Interviewer: A glutamine on one of the target's strands meets the backbone of this nanobody's CDR3, with aromatic residues close by. The target is protein sleepless from Meganyctiphanes norvegica: MKLLLTAVALAALIHQCTSQRGVKCYRCCNDLSTCPNEPLDPDCGNPHYSNPDYLYSRFNWDYCVTQVFTDGYNEGTVYRDSNVGFRNTDDDCNVWDGGVSCYCHEDACNTNLCEHCLT

The starting nanobody is: QVQLVESGGGLVQAGGSLTLSCVASGRPRFLAIQGWFRQAPGKEREFVAAIDSPDGITNYADSVKGRFTISRDDAKNTVYLQMNSLKPEETAVYYCAASYLIIDYGDAEDYSYWGQGTQVTVSS

Predicted complex (target, then binder):
């Protein structure tokens, strides 16, 4: 009994130590040619995206991203994911000639199409 | 959709400099991230530098900060890696990589497009 309780407690501690929390983000893309390495959901481009099957927790990320392509051969592609790294600015919006990306810092927040960045 | 071709590799003495070039063709418009990786024999491919196309923000591996500079010329669809003060341990094949997506710049598995590589050899 004492050894079984110790083994179960140790397994629980190992599970806790090997789990790493980050912001939970939707991860999807609606076009395989633009996003060959990402989970496909044809509905990834829907406004107010909320498919719980695509809500992921990944190691080492600070925020969620939505990227919307508004011009070129990729026009109409929507990509959602978690991210660390490039964004070191106060602005949660990035608009360029191929589209828009926007960032948010709470679980499941990457549900929009970055509309607030285009006004 | 994108083809990447590296050039500028070669043999250089320790302490010397090289500039690598990566020319993108096909449909390089709207690439979001372009980066450089390197692989020495028997080692895993490791991150060197990346540049974000929307903002021009750059990131470097700790081992090259202050010595290497990544830059971009949009008119030529070309990304450069200026390597100064080269060390023998930087002998490797250098690869250019790109993605349309705003990915984690240090994760090689996330990049969609890769060049064939250019050899850099630093002699002591």
């Amino acid at each position: 009994m004492k050894l079984l309780l110790t083994a179960v407690a140790l397994a629980a501690l190992i599970h806790q130590c090997t789990s790493q929390r980050g912001v939970k983000c939707y991860r999807c893309c609606n076009d395989l040619s633009t996003c060959p390495n990402e989970p496909l959901d044809p509905d990834c481009g829907n406004p107010h995206y909320s498919n719980p099957d695509y809500l992921y927790s990944r190691f080492n990320w600070d925020y969620c991203v939505t990227q919307v392509f508004t011009d070129g051969y990729n026009e109409g592609t929507v990509y959602r994911d978690s991210n660390v790294g490039f964004r070191n600015t106060d602005d949660d919006c990035n608009v360029w000639d191929g589209g828009v990306s926007c960032y948010c810092h709470e679980d499941a927040c990457n549900t929009n199409l970055c509309e607030h960045c285009l006004t | 959709q994108v083809q990447l071709v590296e050039s500028g590799g070669g043999l250089v003495q320790a302490g010397g400099s090289l500039t690598l070039s990566c020319v993108a063709s096909g449909r390089p418009r709207f690439l979001a991230i372009q980066g450089w990786f390197r692989q020495a024999p028997g080692k895993e491919r490791e991150f060197v530098a990346a540049i974000d196309s929307p903002d021009g923000i750059t990131n470097y591996a700790d081992s090259v900060k202050g010595r290497f500079t990544i830059s971009r010329d949009d008119a030529k669809n070309t990304v450069y890696l200026q390597m100064n003060s080269l060390k023998p341990e930087e002998t490797a094949v250098y690869y250019c990589a790109a993605s349309y997506l705003i990915i984690d710049y240090g994760d090689a598995e996330d990049y969609s497009y890769w060049g064939q590589g250019t050899q850099v050899t630093v002699s002591s």

How do they fit together?

Designer: The structures and outcomes here are all computed, with no measured affinities behind them. Numbering runs sequentially along each chain, without an antibody scheme. That glutamine is target Q67, which hydrogen-bonds to the backbone of binder Y100 and I102. Between them, binder L101 rests against target C35, E38, F69 and Y79. On the flanks, R29 in CDR1 forms a salt bridge with target D71, and D55 in CDR2 forms one with target R87.

Interviewer: What happens to binding if we make the change L101I in the binder?

Designer: Predicted binding gets far weaker. Leucine touches target F69 and Y79, but the isoleucine design has no reliable placement. Isoleucine is similarly hydrophobic but branches nearer the backbone, so shape probably matters here.

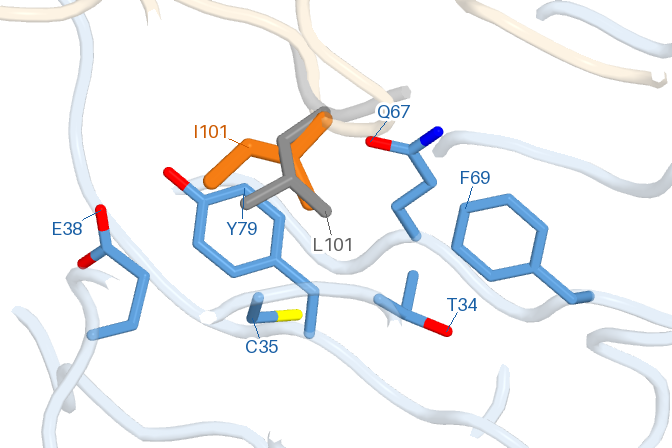
L101I near target C35, E38, F69 and Y79, with the old side chain gray, the new one orange and target residues blue. These views use one predicted model apiece and draw its polar contacts as dashes; the text follows the consensus of the predictions, so the two can differ.

Interviewer: What do you predict for complex formation with R29G, D55E and I102P?

Designer: It is predicted to be strongly disfavored, with no dependable pose. Glycine cannot keep the salt bridge to target D71, glutamate lengthens the side chain facing target R87, and proline removes a backbone NH beside target Q67 and N83. Any of these could contribute.

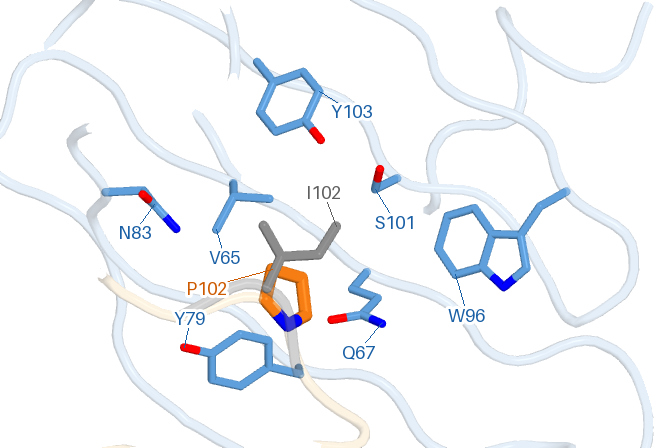
I102P overlaid on the earlier design's pose, near target Q67, N83 and Y103.

Interviewer: How do I33L, D104E and Y113T affect affinity?

Designer: Predicted affinity falls sharply, and the binder's position becomes uncertain. Beforehand, binder D104 lies against target V84, binder Y113 grazes target S33, and binder I33 has no consistent contact. Such sparse contacts don't explain the loss.

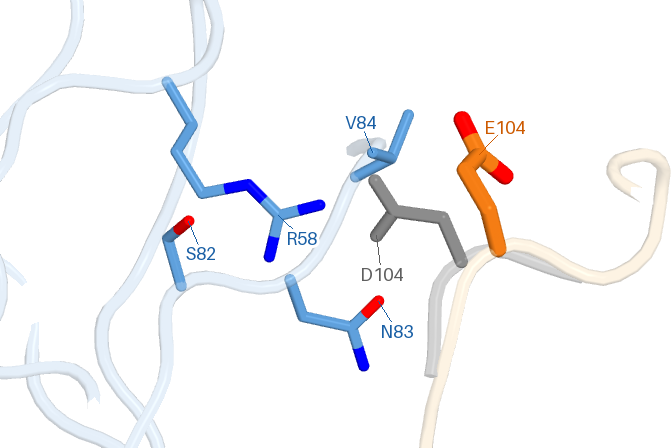
D104E with target R58, S82, N83 and V84.

Interviewer: True or false: I33L, Y100S and E109R together strengthen binding.

Designer: False; modelled binding is far weaker, and no convincing complex emerges. Y100S removes a ring that meets target T34 and F69, E109R reverses a charge near target N37, and I33L may act within the binder. Their effects can't be separated.

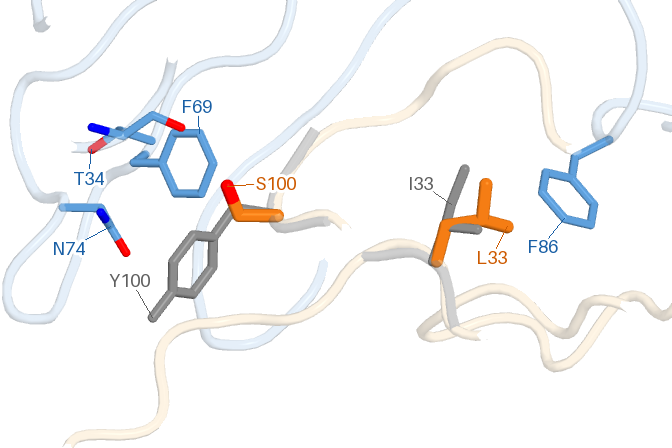
Y100S and I33L overlaid on the earlier design's pose, with target T34, F69, N74 and F86.

Interviewer: Where does Y111P rank against the best design so far?

Designer: Far below it in predicted binding, so we keep the starting design. The tyrosine only brushes target N37, yet the proline design has no trustworthy pose. Losing the ring or restricting the backbone may distort CDR3.

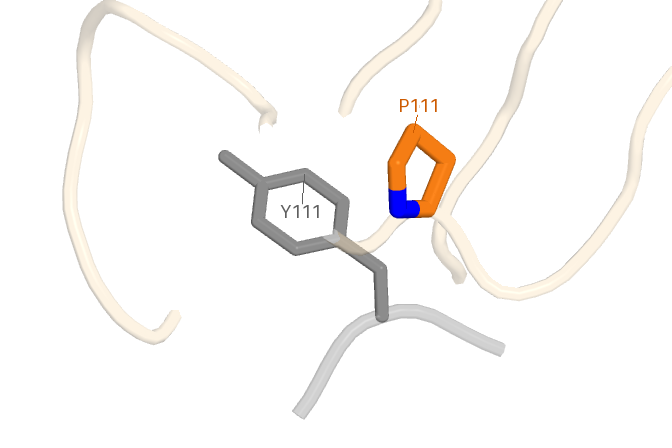
Y111P, with no target residue close enough to be drawn.

Interviewer: What happens if we go with D110R?

Designer: Predicted binding improves greatly, making this the best design so far. The aspartate hardly reaches target N37, whereas arginine forms salt bridges with target E38 and D81 and a hydrogen bond to target Y79. Its length and positive charge seem to suit those acids enough to outweigh the nearby target arginines, R27 and R58. Binder F30 also gains contact with target W96, and binder D104 with target W61.

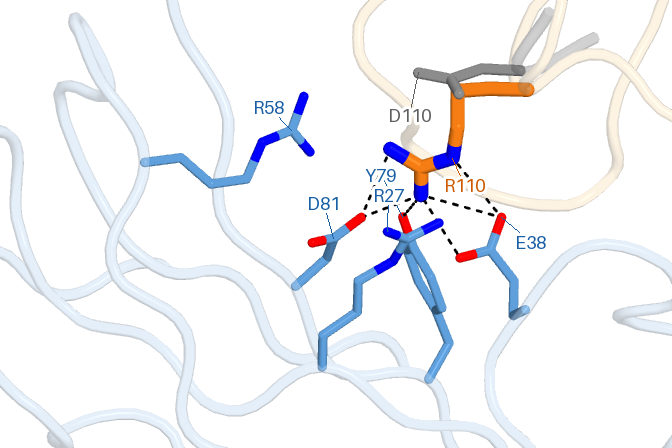
D110R among target R27, E38, R58, Y79 and D81.

Interviewer: With D110R carried forward, predict how R27K, P54R and Y100R affect complex formation.

Designer: It is predicted to be heavily disfavored. R27K gives up contact with target Y73. P54R trades packing on target W96 for contacts with target N94 and S101, but puts a positive charge near target R87, which may repel it. Y100R exchanges packing on target F69 for a salt bridge to target D71 and a hydrogen bond to target N74. Binder F30 and D55 lose contacts too, and the new polar bonds apparently don't compensate.

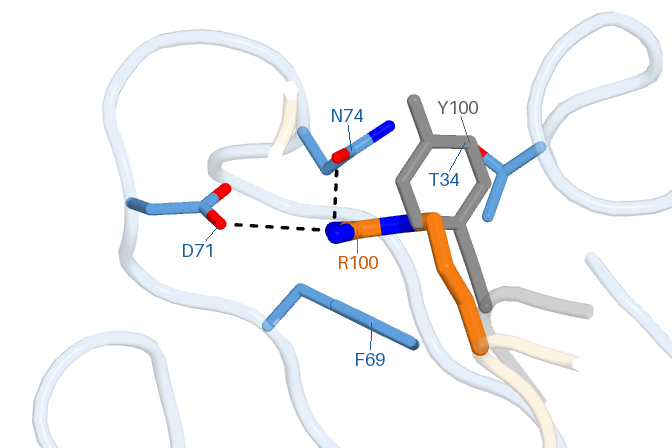
Y100R with target T34, F69, D71 and N74.

Interviewer: Evaluate the effect of L101F on affinity.

Designer: Computed affinity decreases. The ring keeps target C35, F69 and Y79, and reaches target T34 and T77 in place of E38. However, binder I102 loses its backbone hydrogen bond to target N83, and binder Y100 and D104 lose packing. The extra bulk may nudge the loop out of position.

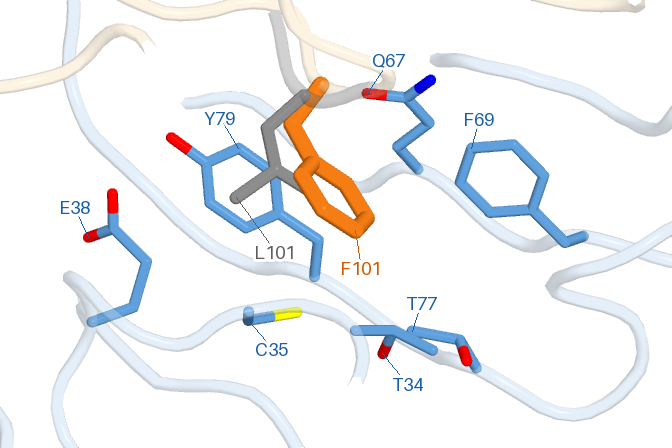
L101F with target T34, C35, F69, T77 and Y79.

Interviewer: True or false: A32S, R110P and Y111F strengthen binding.

Designer: False; binding is predicted to weaken. The serine hydrogen-bonds to target Q67, and the phenylalanine's backbone to target N37. But proline surrenders the salt bridges to target E38 and D81, and binder D55 loses its bridge to target R87. Those losses plausibly outweigh the gains.

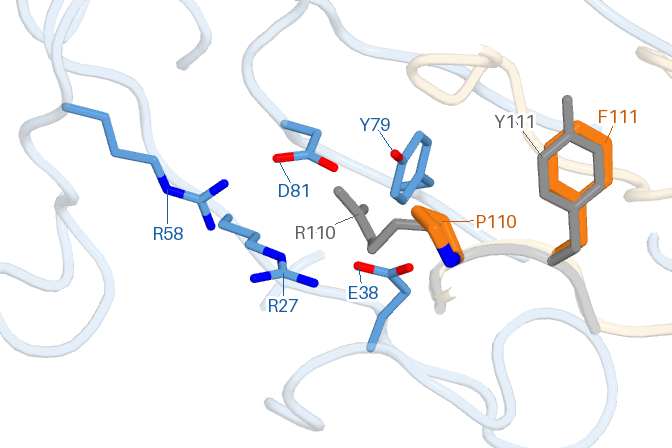
R110P and Y111F with target E38, Y79 and D81.

Interviewer: How should a design with I102L, I103S and R110Y rank?

Designer: Far below the best design so far in predicted binding, with no settled pose. Binder I102 and I103 both make backbone hydrogen bonds to target N83, and serine might loosen that stretch. Tyrosine also lacks the charge that pairs binder R110 with the target's acids.

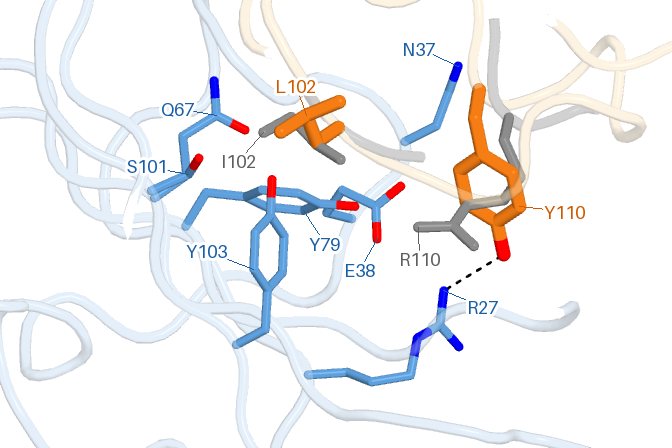
I102L and R110Y with target E38, Q67, Y79 and Y103.

Interviewer: What happens to binding with P54K, Y100F and S112D?

Designer: It is expected to get much weaker, and the binder can't be placed reliably. Lysine replaces a rigid proline against target W96, phenylalanine drops the hydroxyl from the ring beside target F69, and aspartate adds charge near target P36 and N37. The cause remains unresolved.

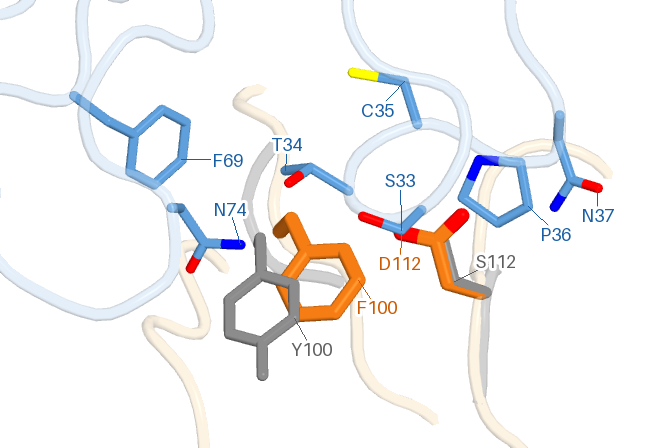
Y100F and S112D overlaid on the earlier design's pose, with target P36, N37, F69 and N74.

Interviewer: What is the prediction for complex formation with I102L, D104Y and S112I?

Designer: It is predicted to be favored, and all three join D110R in the best design so far. Leucine keeps the backbone bonds to target Q67 and N83 while reaching target Y103. Tyrosine spans target W61 and V84, where aspartate meets only W61. Isoleucine turns a glancing touch on target P36 into packing. Binder D107 also gains a salt bridge to target R58, and binder E109 a backbone bond to target N37. Covering more nonpolar surface probably helps, though no single change can take the credit.

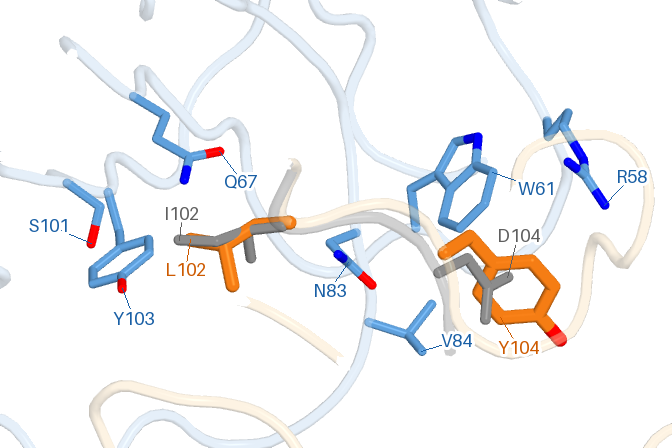
I102L and D104Y with target W61, Q67, N83, V84 and Y103.

Interviewer: From there, evaluate R27F, F30S and Y100L for affinity.

Designer: Predicted affinity increases, so these changes carry forward. F30S swaps broad packing on target W96, D97 and G98 for a hydrogen bond and packing with D97, a natural partner for a hydroxyl. Y100L keeps the backbone bond to target Q67 but leaves target F69, and R27F leaves target Y73. Binder R29 and P28 pick up those two rings, respectively. Binder R29 also gains a bond to the backbone of target D71 while losing a salt bridge to target D97. The benefit may come from CDR1 resettling as a whole.

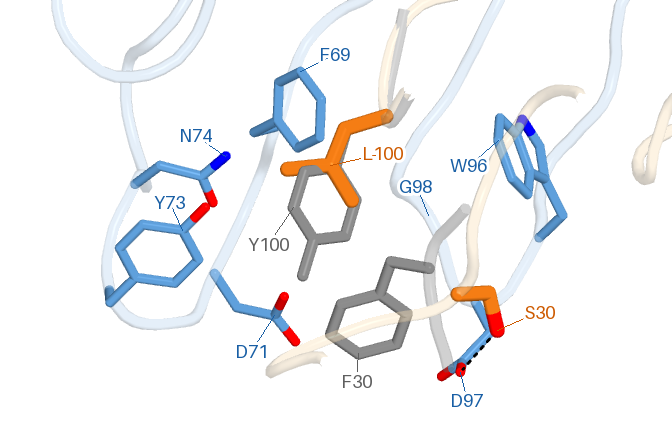
F30S and Y100L with target F69, W96, D97 and G98.

Interviewer: True or false: R29Q, A32V and Y105I strengthen binding.

Designer: False; computed binding is much weaker. Binder R29 engages target F69, D71, Y73 and N74, while the shorter, neutral glutamine holds none steadily. Y105I loses target V84, although A32V gains packing against target W96. Losing the arginine is a likely contributor, but it isn't isolated.

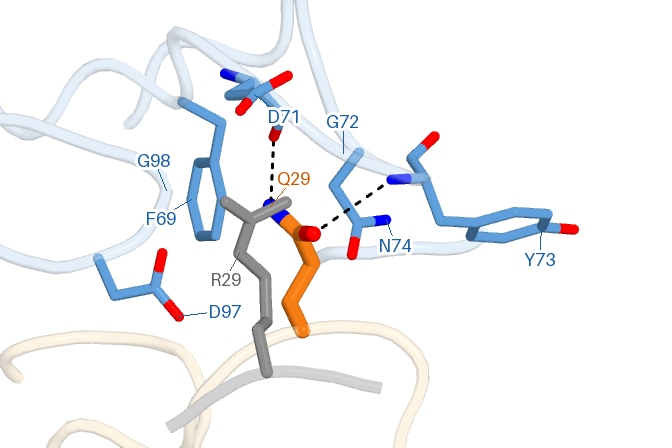
R29Q with target F69, D71, Y73 and N74.

Interviewer: Where does the combination of P28D, L100T and L101G rank?

Designer: Far below the best design so far in the predictions, without a credible bound arrangement. Aspartate puts charge where proline meets target Y73, and threonine branches close to the backbone that bonds to target Q67. Glycine deletes the side chain lying against target C35, F69 and Y79, probably leaving a gap and a floppier loop.

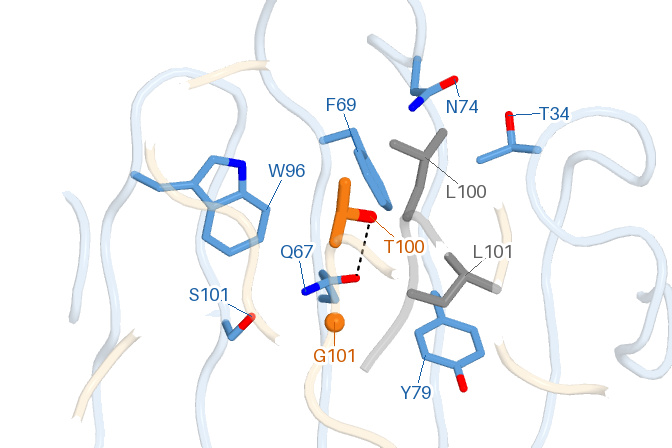
L101G and L100T with target Q67, F69 and Y79.

Interviewer: What happens if we go with R29H, Y104T and Y105F?

Designer: Predicted binding gets weaker. Histidine retains target F69 and N74 and reaches target D97 and G98, but loses target Y73 and both bonds to target D71. Threonine keeps target W61 without reaching target V84, while phenylalanine preserves its own contact with V84. Reduced charge at binder position 29 and reduced coverage at 104 could both matter.

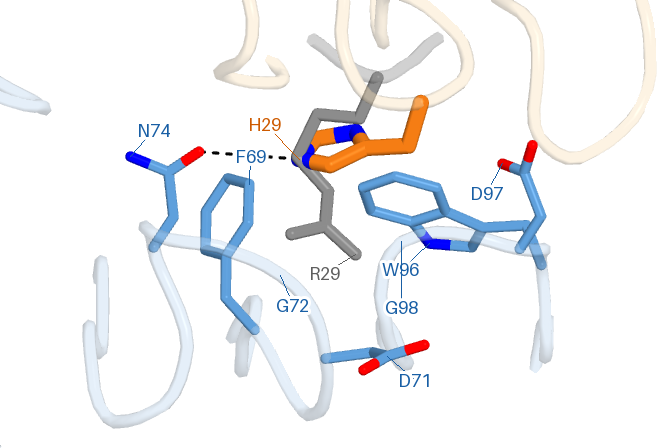
R29H with target F69, D71, N74, D97 and G98.

Interviewer: Predict the effect of L101W, L102I and R110H on complex formation.

Designer: It is predicted to be strongly disfavored. Tryptophan spreads across more of the target and hydrogen-bonds to its T34, but isoleucine loses the backbone bond to target N83 and the packing on target Y103. Histidine gives up the salt bridge to target D81. As with L101F, a large ring accompanies the loss of that N83 bond, which suggests crowding.

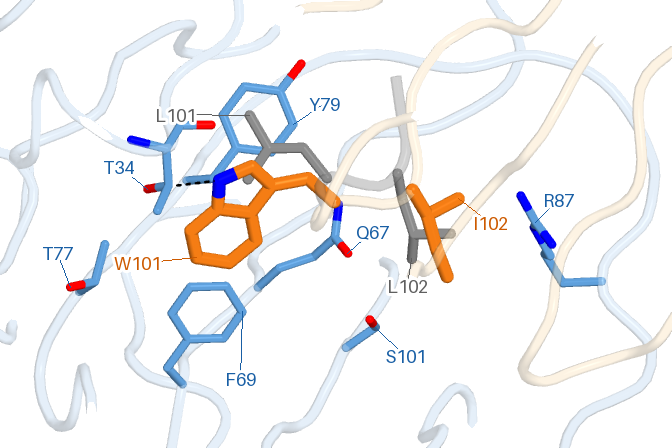
L101W and L102I with target T34, Q67, F69, T77 and Y79.

Interviewer: Which design is best overall?

Designer: The one carrying R27F, F30S, Y100L, I102L, D104Y, D110R and S112I. Its predicted binding is far better than the starting design's, and its interface is modelled with confidence. Its sequence is: QVQLVESGGGLVQAGGSLTLSCVASGFPRSLAIQGWFRQAPGKEREFVAAIDSPDGITNYADSVKGRFTISRDDAKNTVYLQMNSLKPEETAVYYCAASLLLIYYGDAERYIYWGQGTQVTVSS

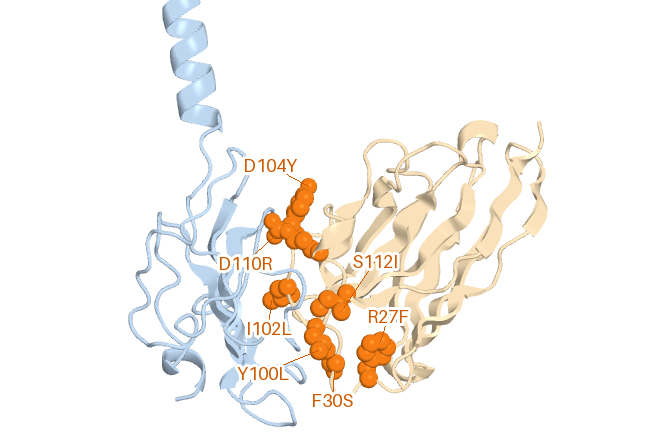
The whole final complex, with the target pale blue, the binder pale orange and side chains that differ from the start as orange spheres.

Interviewer: What does this target want from a binder?

Designer: The predictions favor a CDR3 whose backbone, from positions 100 to 103, hydrogen-bonds to target Q67 and N83. Single changes give the clearest support to two binder residues: leucine at 101, against target C35, F69 and Y79, and arginine at 110, which still pairs with target D81 in the final design.

Evidence from grouped changes is less direct. It favors binder R29 at target D71, a small polar residue at binder position 30 beside target D97, and nonpolar or aromatic side chains at binder positions 102, 104 and 112, covering target Y103, W61, V84 and P36. In CDR2, P54 rests on target W96, while the acids D52 and D55 pair with target R87.

The predictions argue against isoleucine, glycine or large rings at binder position 101, and against proline at 111. Designs that replace binder R29 or R110, or put a positive charge at 54, also fare worse. Extra contacts appear to help most when the backbone bonds to target Q67 and N83 and the salt bridges to target D71, D81 and R87 stay intact.